# Reading the interface between a nanobody and a DUF4936 protein

Our starting design is a nanobody (VHH) that sits against a mostly helical face of its target, a DUF4936 domain-containing protein from Chromobacteriaceae. Every structure and outcome here is a model's prediction rather than a measurement.

Target: MTATLYCYFKAPAEPETVLNRFRALQMELAAAGWAGELLRRCDDADTWMEVYPGIADRDVFRSAWQAARLRHGLSLPASEEWFQPL

Starting binder: EVQLVESGGGVVQPGGSLRLSCAASGFTISDYGMYWYRQAAGIERELIASIYPNGGTFYVDSVKGRFTISRDNSENTMYLQMNSLRAEDTGLYYCAKELDLDDLFEDLDLDEVYVWGQGTLVTVSS

The two are predicted to dock like this:
């Protein structure tokens, strides 16, 4: 059974630089088999969200994802929520 | 005790091949993300390749198509097959293991999120 990670946070002060870092992060994770997206809330442009569906082992992904975020300079305060199908 | 021991470095001509090994002890290699980094003189360590428990791999563009990361779980050993070597591949090659989730702390530097080996030197010289 797989789960989806939703990780939302407030957009940073320098959004263009941070967007490039997220692009590099998500290209790296996608190459490793973990496709994801970066979204912006429709009603609040200051809220962004990472989404990673189809995660088979949450602990493995979370460890790799956190290390990769640090490597890309993306240690932002955020809320993590994990969901699985009903 | 977690230990990582690299081997297989040496001197090779441009266009040649080498295979590096990273023998692991104190943990099961297939349970963790494992990495190869390299460091040229005067430069920070750079990521080369990674392999994850799910079998997924990542390569930076400069080595993609030339290097292959793999592991042999029965030998608890990770490998880096390096083909078509170039002078710019010269450097000290390290293997690295990602930390357990319980060992991750807020405010860690990149070097603090891995356990590192001591490195093996690769020299590509005409």
């Amino acid at each position: 059974m797989t789960a989806t990670l939703y990780c939302y946070f407030k957009a940073p002060a320098e959004p263009e630089t941070v967007l490039n870092r997220f692009r590099a992060l998500q290209m790296e994770l996608a190459a490793a088999g973990w496709a994801g997206e970066l979204l912006r809330r429709c009603d609040d442009a200051d809220t962004w969200m990472e989404v990673y569906p189809g995660i088979a082992d949450r602990d493995v992904f979370r460890s790799a994802w956190q290390a990769a975020r640090l490597r890309h300079g993306l240690s932002l305060p955020a809320s993590e929520e994990w969901f699985q199908p009903l | 005790e977690v230990q990582l021991v690299e081997s297989g470095g040496g001197v090779v001509q441009p266009g040649g091949s080498l295979r590096l090994s990273c023998a692991a002890s104190g943990f099961t290699i297939s349970d963790y993300g494992m990495y190869w980094y390299r460091q040229a003189a005067g430069i920070e360590r750079e990521l080369i390749a990674s392999i994850y428990p799910n079998g997924g791999t990542f390569y930076v563009d400069s080595v993609k198509g030339r290097f292959t990361i793999s592991r042999d779980n029965s030998e608890n050993t990770m490998y880096l097959q390096m083909n078509s070597l170039r002078a710019e591949d010269t450097g000290l090659y390290y293997c690295a293991k990602e930390l357990d989730l319980d060992d991750l702390f807020e405010d860690l530097d990149l070097d603090e999120v891995y356990v590192w080996g001591q490195g093996t030197l690769v020299t590509v010289s005409s």

Numbering runs sequentially along each chain, without an antibody scheme. In the binder's CDR2, Tyr52 lies against target Ala32, Trp34 and Ala64, Pro53 against target Val60, and Phe58 against target Glu28 and Ala31. In CDR3, Glu98 and the backbone of Leu99 hydrogen-bond to target Ser63, while Leu101 meets target Asp59 and Ser63. Target Arg71 touches binder Leu47 and Leu110 and hydrogen-bonds to binder Tyr114.

Each step mutates the best design so far, the reference, and is judged against it.

## Step 1: p.Asn54Met

Say we engineer p.Asn54Met into the binder. Do we expect a gain, a loss, or no real change in binding?

Prediction: Loss.

Binder Asn54 only grazes target Ala32 and Trp34, yet with methionine the binder cannot be placed reliably. A short, polar side chain may suit this part of CDR2 better than a long, greasy one.

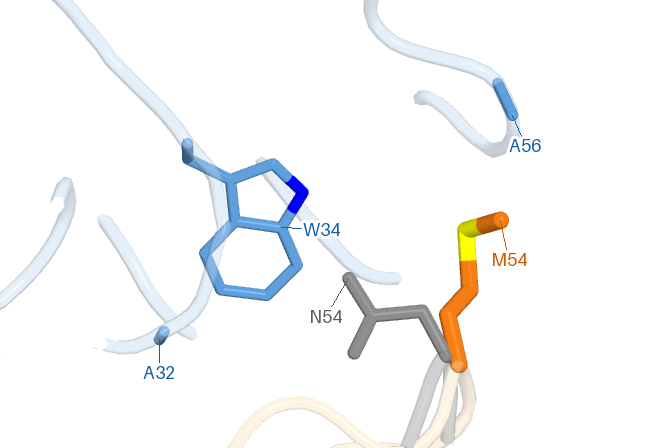
The p.Asn54Met variant laid onto the reference pose, with the old side chain gray, the new one orange, and target Ala32, Trp34 and Ala56 blue. Here and below, any dashes link polar atoms that lie close in one sampled model; the text goes by what most predictions agree on, which may be fewer bonds.

## Step 2: p.Leu110Asn

Does p.Leu110Asn compromise predicted binding relative to the reference?

Prediction: Yes, it compromises it.

Leu110, in CDR3, rests against target Arg71, and the variant has no dependable pose. Arginine has a hydrocarbon stem beneath its charged tip, which leucine probably covers better than polar asparagine can.

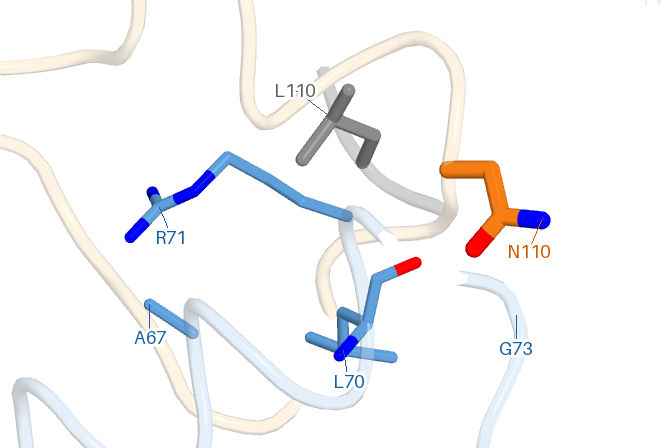
The p.Leu110Asn site with target Ala67, Leu70, Arg71 and Gly73.

## Step 3: p.Phe58Leu

Is the p.Phe58Leu variant predicted to improve on the reference?

Prediction: No, a step backward.

The ring of binder Phe58 lies across target Glu28 and Ala31. Leucine leaves the binder's placement uncertain, suggesting that hydrophobicity alone is not enough and that this helix prefers a broad, flat partner.

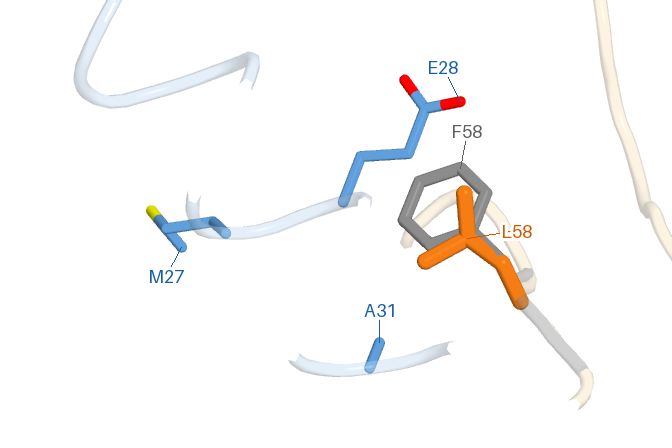
The p.Phe58Leu variant laid onto the reference pose, beside target Met27, Glu28 and Ala31.

## Step 4: p.Leu110Val + p.Tyr114Lys

Suppose we introduce p.Leu110Val + p.Tyr114Lys. Gain, loss, or no real change in modelled binding?

Prediction: Loss.

Both original CDR3 residues engage target Arg71, and without them no convincing pose emerges. Valine has less reach, and lysine could bring like charges together, but either mutation might be responsible.

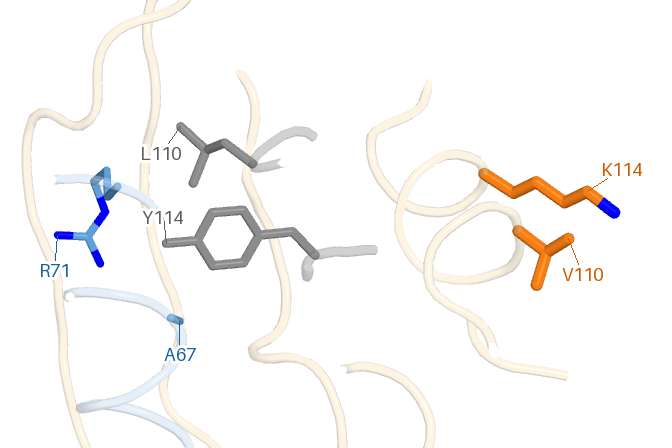
The p.Leu110Val + p.Tyr114Lys variant laid onto the reference pose, with target Ala67 and Arg71.

## Step 5: p.Pro53Met

Should we expect p.Pro53Met to weaken binding relative to the reference?

Prediction: Yes, it weakens it.

Binder Pro53 sits against target Val60, whereas the methionine variant has no trustworthy placement. Proline is compact and restricts the backbone, so it may shape CDR2 as well as supply a contact. The starting design remains the reference.

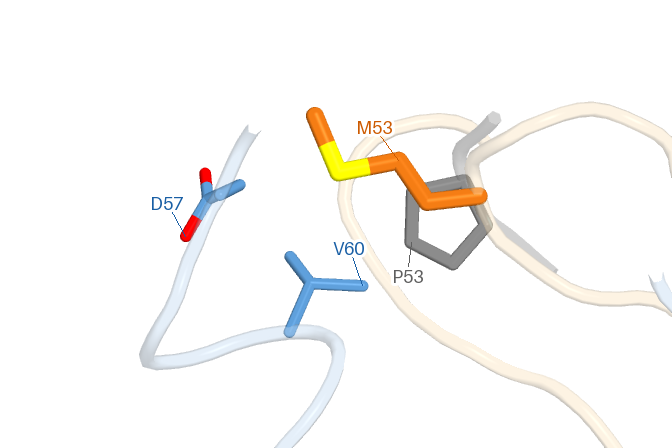
The p.Pro53Met site with target Asp57 and Val60.

## Step 6: p.Thr57Ile + p.Phe58Tyr

Would you expect p.Thr57Ile + p.Phe58Tyr to improve on the reference?

Prediction: Yes, a large improvement.

Binder Ile57 brushes target Ala31 and Ala32, as threonine does. Binder Tyr58 keeps a ring against target Glu28, though no longer against Ala31. Elsewhere, target Arg71 gains contact with framework Tyr37 and loses its hydrogen bond to binder Tyr114.

The added hydroxyl may suit the polar surroundings of a glutamate, but neither mutation is tested alone. Both are carried forward.

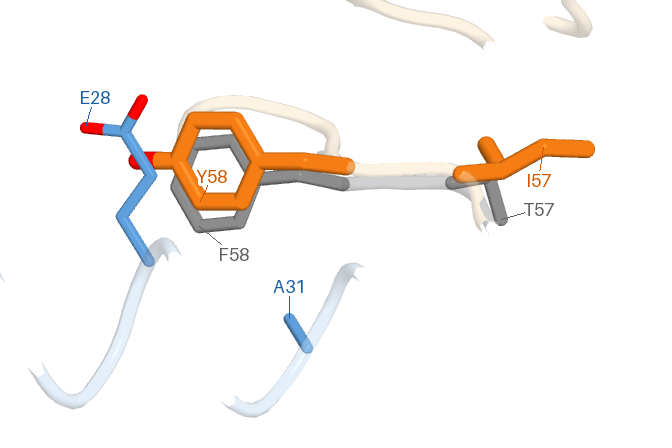
The p.Thr57Ile + p.Phe58Tyr sites with target Glu28 and Ala31.

## Step 7: p.Asp100Ser + p.Val113Leu

Say we make p.Asp100Ser + p.Val113Leu. Is the computed effect on binding a gain, a loss, or no real change?

Prediction: Gain.

Binder Val113 contacts target Leu70, and the longer leucine reaches target Ala67 too. Binder Ser100 skims target Asp59, removing a negative charge near that acid, and binder Glu98 now meets target Val60. Better nonpolar coverage and less repulsion could both contribute. The pair joins the reference.

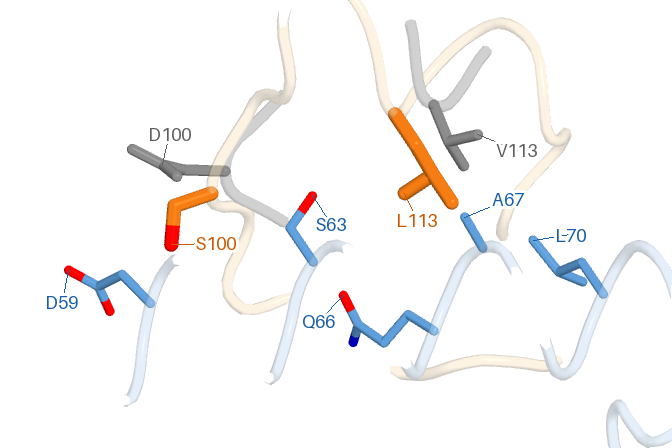
The p.Asp100Ser + p.Val113Leu sites with target Asp59, Ser63, Gln66, Ala67 and Leu70.

## Step 8: p.Glu98Arg

Does p.Glu98Arg compromise modelled binding relative to the reference?

Prediction: Yes, severely.

Binder Glu98 fits against target Val60 and Ser63. Arginine reverses the charge and lengthens the side chain, and no reliable pose remains. Size, charge or both could be the problem.

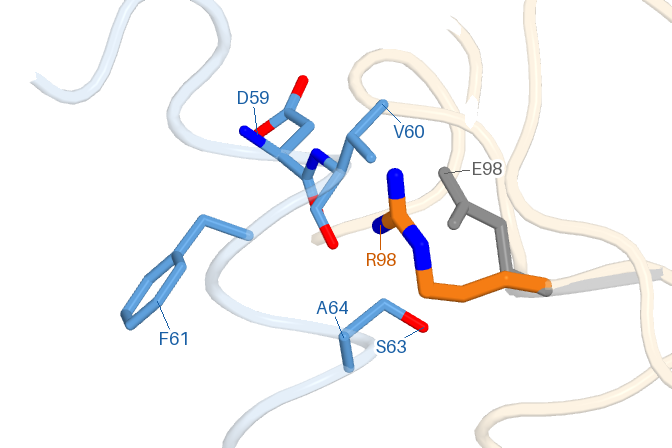
The p.Glu98Arg variant laid onto the reference pose, near target Asp59, Val60, Ser63 and Ala64.

## Step 9: p.Pro53Leu

Is p.Pro53Leu predicted to be an improvement on the reference?

Prediction: No, a long step backward.

Leucine fails to keep proline's contact with target Val60, and the pose shifts. Target Arg71 loses binder Tyr37 and Leu47 and meets binder Tyr35 instead, while binder Tyr52 hydrogen-bonds to target Glu28. As with methionine, a larger hydrophobe seems unable to replace proline's shape.

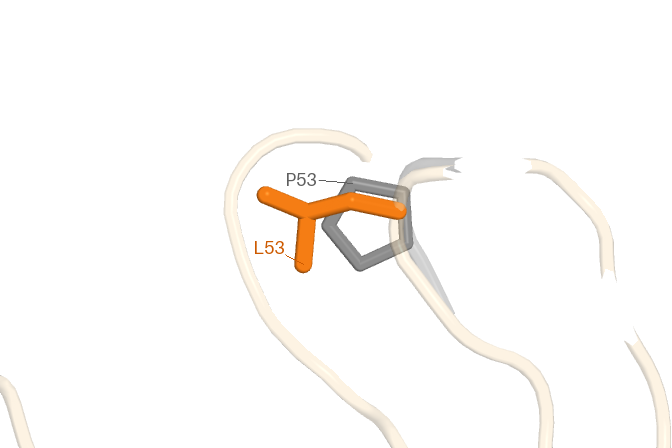
The p.Pro53Leu site, with the old binder laid onto the new pose and no target residue near enough to draw.

## Step 10: p.Asn54His + p.Phe105Met

Now take p.Asn54His + p.Phe105Met. Gain, loss, or no real change in expected binding?

Prediction: A large loss.

In this reference, binder Asn54 hydrogen-bonds to the backbone of target Ala32, and binder Phe105 grazes target Gln66. Neither replacement holds a contact, and the binder moves, taking its Tyr37 and Leu47 off target Arg71. Step 1 makes losing asparagine the likelier cause, though this pair cannot prove it.

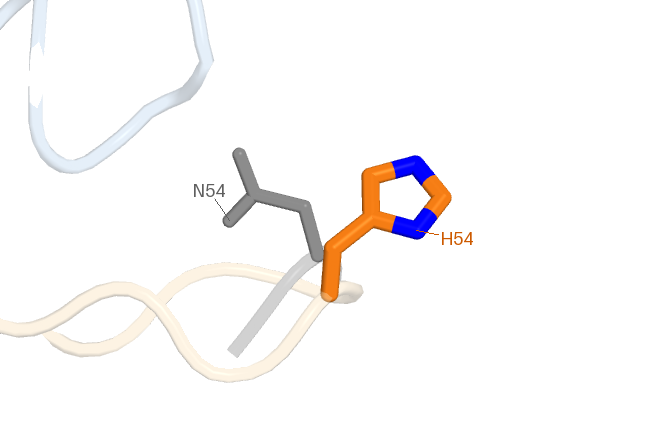
The p.Asn54His site, with the old binder laid onto the new pose and no target residue within drawing range.

## Step 11: p.Tyr52Met + p.Glu106Arg

Is p.Tyr52Met + p.Glu106Arg expected to compromise binding?

Prediction: Yes, badly.

The binder adopts a different pose. Its Tyr52 spans target Ala32, Trp34 and Ala64, but Met52 lands on target Gly73. Binder position 106 trades a faint contact with target Pro77 for one with Arg23. The aromatic ring plausibly anchors CDR2, although the charge reversal may also matter.

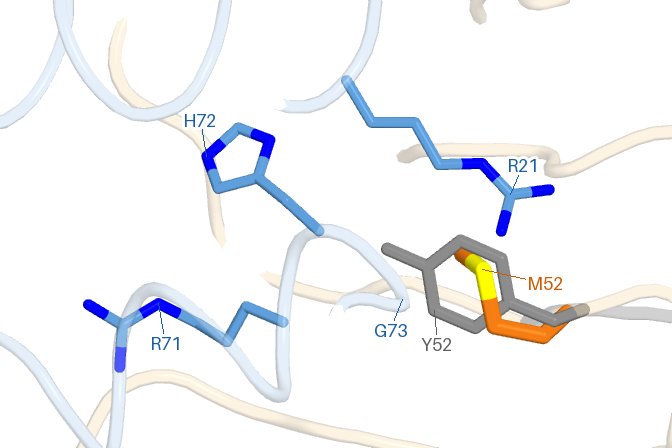
The p.Tyr52Met site, with the old binder laid onto the new pose, near target Arg21, Arg71, His72 and Gly73.

## Step 12: p.Phe105Asp

Would you predict that p.Phe105Asp improves on the reference?

Prediction: Yes, an improvement.

Binder Phe105 scarcely reaches target Gln66, and aspartate makes no consistent contact, so the contacts do not explain the result. Perhaps a charged group suits an exposed stretch of CDR3. Asp105 is carried forward.

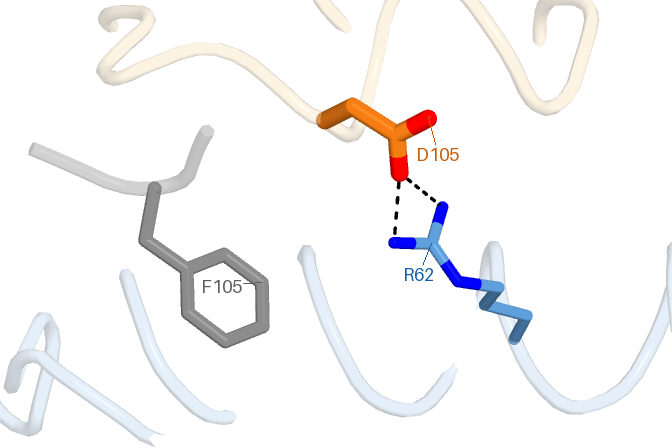
The p.Phe105Asp site, with the old binder laid onto the new pose, near target Arg62.

## Step 13: p.Leu101Pro + p.Asp105Tyr

Say we engineer in p.Leu101Pro + p.Asp105Tyr. Gain, loss, or no real change in predicted binding?

Prediction: No real change.

Binder position 101 gives up a backbone hydrogen bond to target Arg62 and leans on target Asp59. Target Gln66 gains a hydrogen bond to the backbone of binder Tyr105 and a contact with binder Leu113. These exchanges may cancel out, and the reference stays.

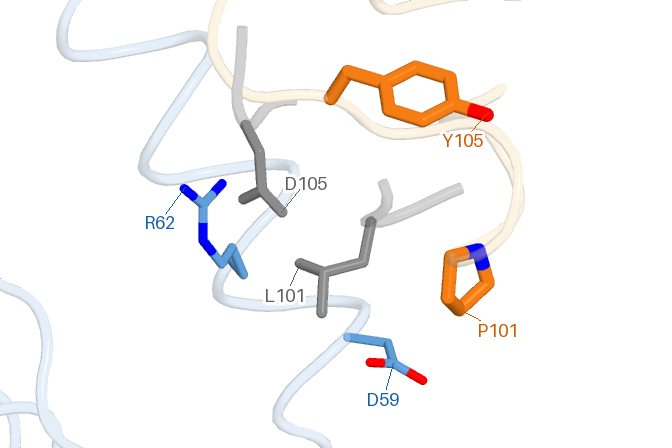
A close-up of p.Leu101Pro + p.Asp105Tyr with target Asp59 and Arg62.

## Step 14: p.Tyr58Phe + p.Glu98Tyr

Does p.Tyr58Phe + p.Glu98Tyr weaken computed binding relative to the reference?

Prediction: Yes, greatly.

One mutation removes the binder's hydroxyl near target Glu28, and the other puts a bulky ring where glutamate meets target Val60 and Ser63. The resulting pose is too uncertain to interpret. Steps 6 and 8 give grounds to suspect both.

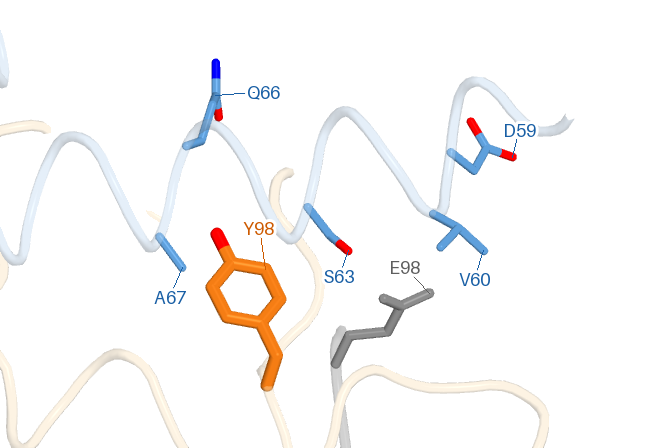
The p.Glu98Tyr site with target Asp59, Val60, Ser63, Gln66 and Ala67.

## Step 15: p.Leu99His + p.Tyr114His

Is the p.Leu99His + p.Tyr114His variant predicted to outdo the reference?

Prediction: No, roughly equal.

Binder position 99 just brushes target Ser63 either way. Binder Tyr114 by now only skirts target Ala67 and Arg71, and histidine keeps the light touch on Ala67. Such marginal contacts probably leave little to lose. Neither mutation is kept.

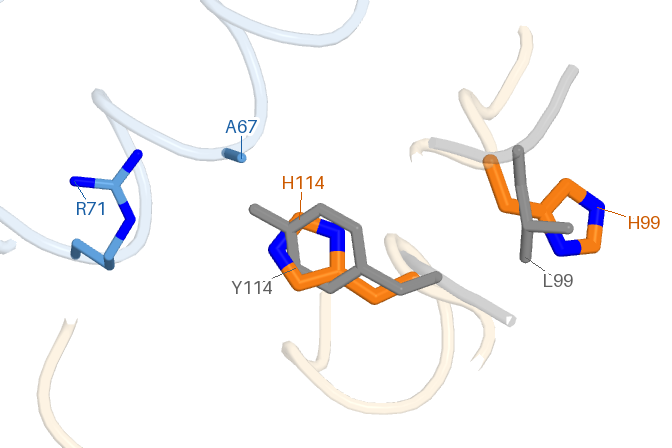
A close-up of p.Leu99His + p.Tyr114His with target Ala67 and Arg71.

## Step 16: p.Glu98Phe + p.Leu101Gln

Suppose we try p.Glu98Phe + p.Leu101Gln. Do you expect a gain, a loss, or no real change in binding?

Prediction: A large loss.

Binder Phe98 leaves target Val60 and lies against Ser63, Gln66 and Ala67. Binder Gln101 keeps the backbone hydrogen bond to target Arg62 and adds one to Gln66. However, binder Tyr37 loses target Arg71, and binder Leu113 loses target Ala67. The ring may crowd out better contacts, which fits the other large replacements for Glu98, but its effect is not isolated.

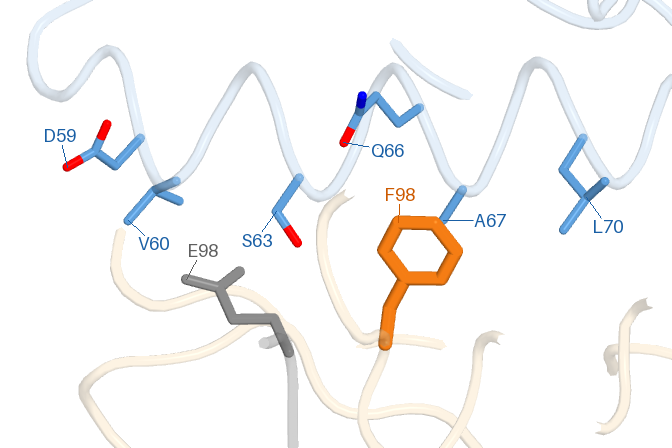
The p.Glu98Phe site with target Val60, Ser63, Gln66 and Ala67.

## Step 17: p.Leu104Ala

Does p.Leu104Ala compromise predicted binding?

Prediction: No, it matches the reference.

Leucine and alanine both contact target Gln66 from this CDR3 position, so the extra carbons appear to add little. The reference keeps Leu104.

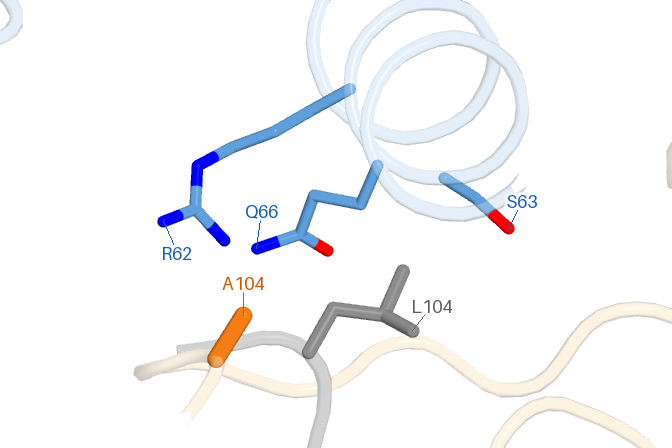
The p.Leu104Ala site with target Arg62, Ser63 and Gln66.

## Step 18: p.Leu101Ala

Should we expect p.Leu101Ala to improve on the reference?

Prediction: Yes, an improvement.

Binder position 101 swaps its backbone hydrogen bond to target Arg62 for contact with target Asp59. Binder Leu104 now meets that arginine, while target Gln66 gains a backbone hydrogen bond with binder Asp105 and contact with binder Leu113. A small side chain may let CDR3 settle along the helix, though similar contacts bring no gain in step 13. Ala101 is kept.

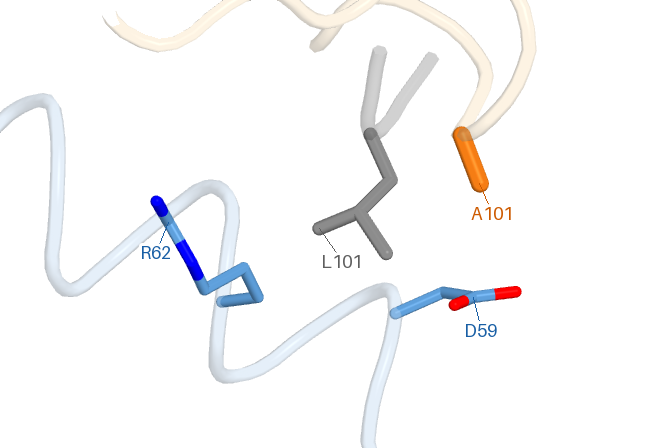
The p.Leu101Ala site with target Asp59 and Arg62.

## The best design and what the target wants

The best design carries p.Thr57Ile + p.Phe58Tyr + p.Asp100Ser + p.Leu101Ala + p.Phe105Asp + p.Val113Leu. It ranks far above the start, and its interface is confidently predicted.

Final binder: EVQLVESGGGVVQPGGSLRLSCAASGFTISDYGMYWYRQAAGIERELIASIYPNGGIYYVDSVKGRFTISRDNSENTMYLQMNSLRAEDTGLYYCAKELSADDLDEDLDLDELYVWGQGTLVTVSS

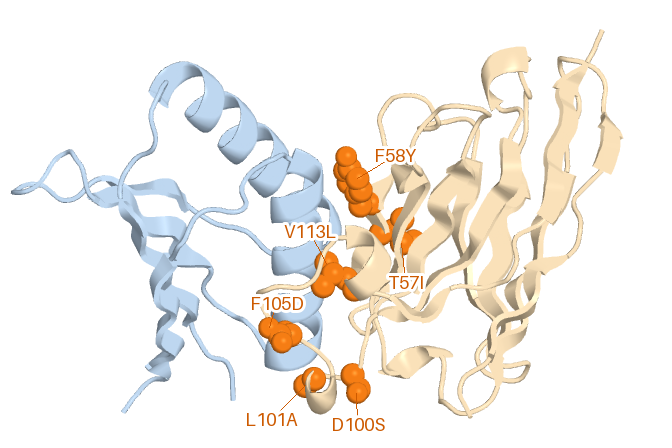
The whole final complex, with the target pale blue, the binder pale orange, and side chains that differ from the start as orange spheres.

In CDR2, the predictions favor precise shapes: aromatic Tyr52 over target Ala32, Trp34 and Ala64, compact Pro53 against target Val60, and polar Asn54 bonded to the backbone of target Ala32. Binder Tyr58, beside target Glu28, is favored together with Ile57.

In CDR3, they favor Glu98 against target Val60 and Ser63, a small residue at binder position 101, and aspartate over phenylalanine at 105. Binder Leu110 and Leu113, the latter tested only with Ser100, give nonpolar cover to target Ala67 and Leu70. Framework Tyr37 and Leu47 join Leu110 around target Arg71. Binder positions 99, 104 and 114 look more tolerant in the later references.

The predictions argue against large residues at binder position 98, replacing Pro53 or Asn54, removing the ring at 58 and probably at 52, and a short polar residue at 110. They also disfavor new contacts that come at the cost of the framework's hold on target Arg71.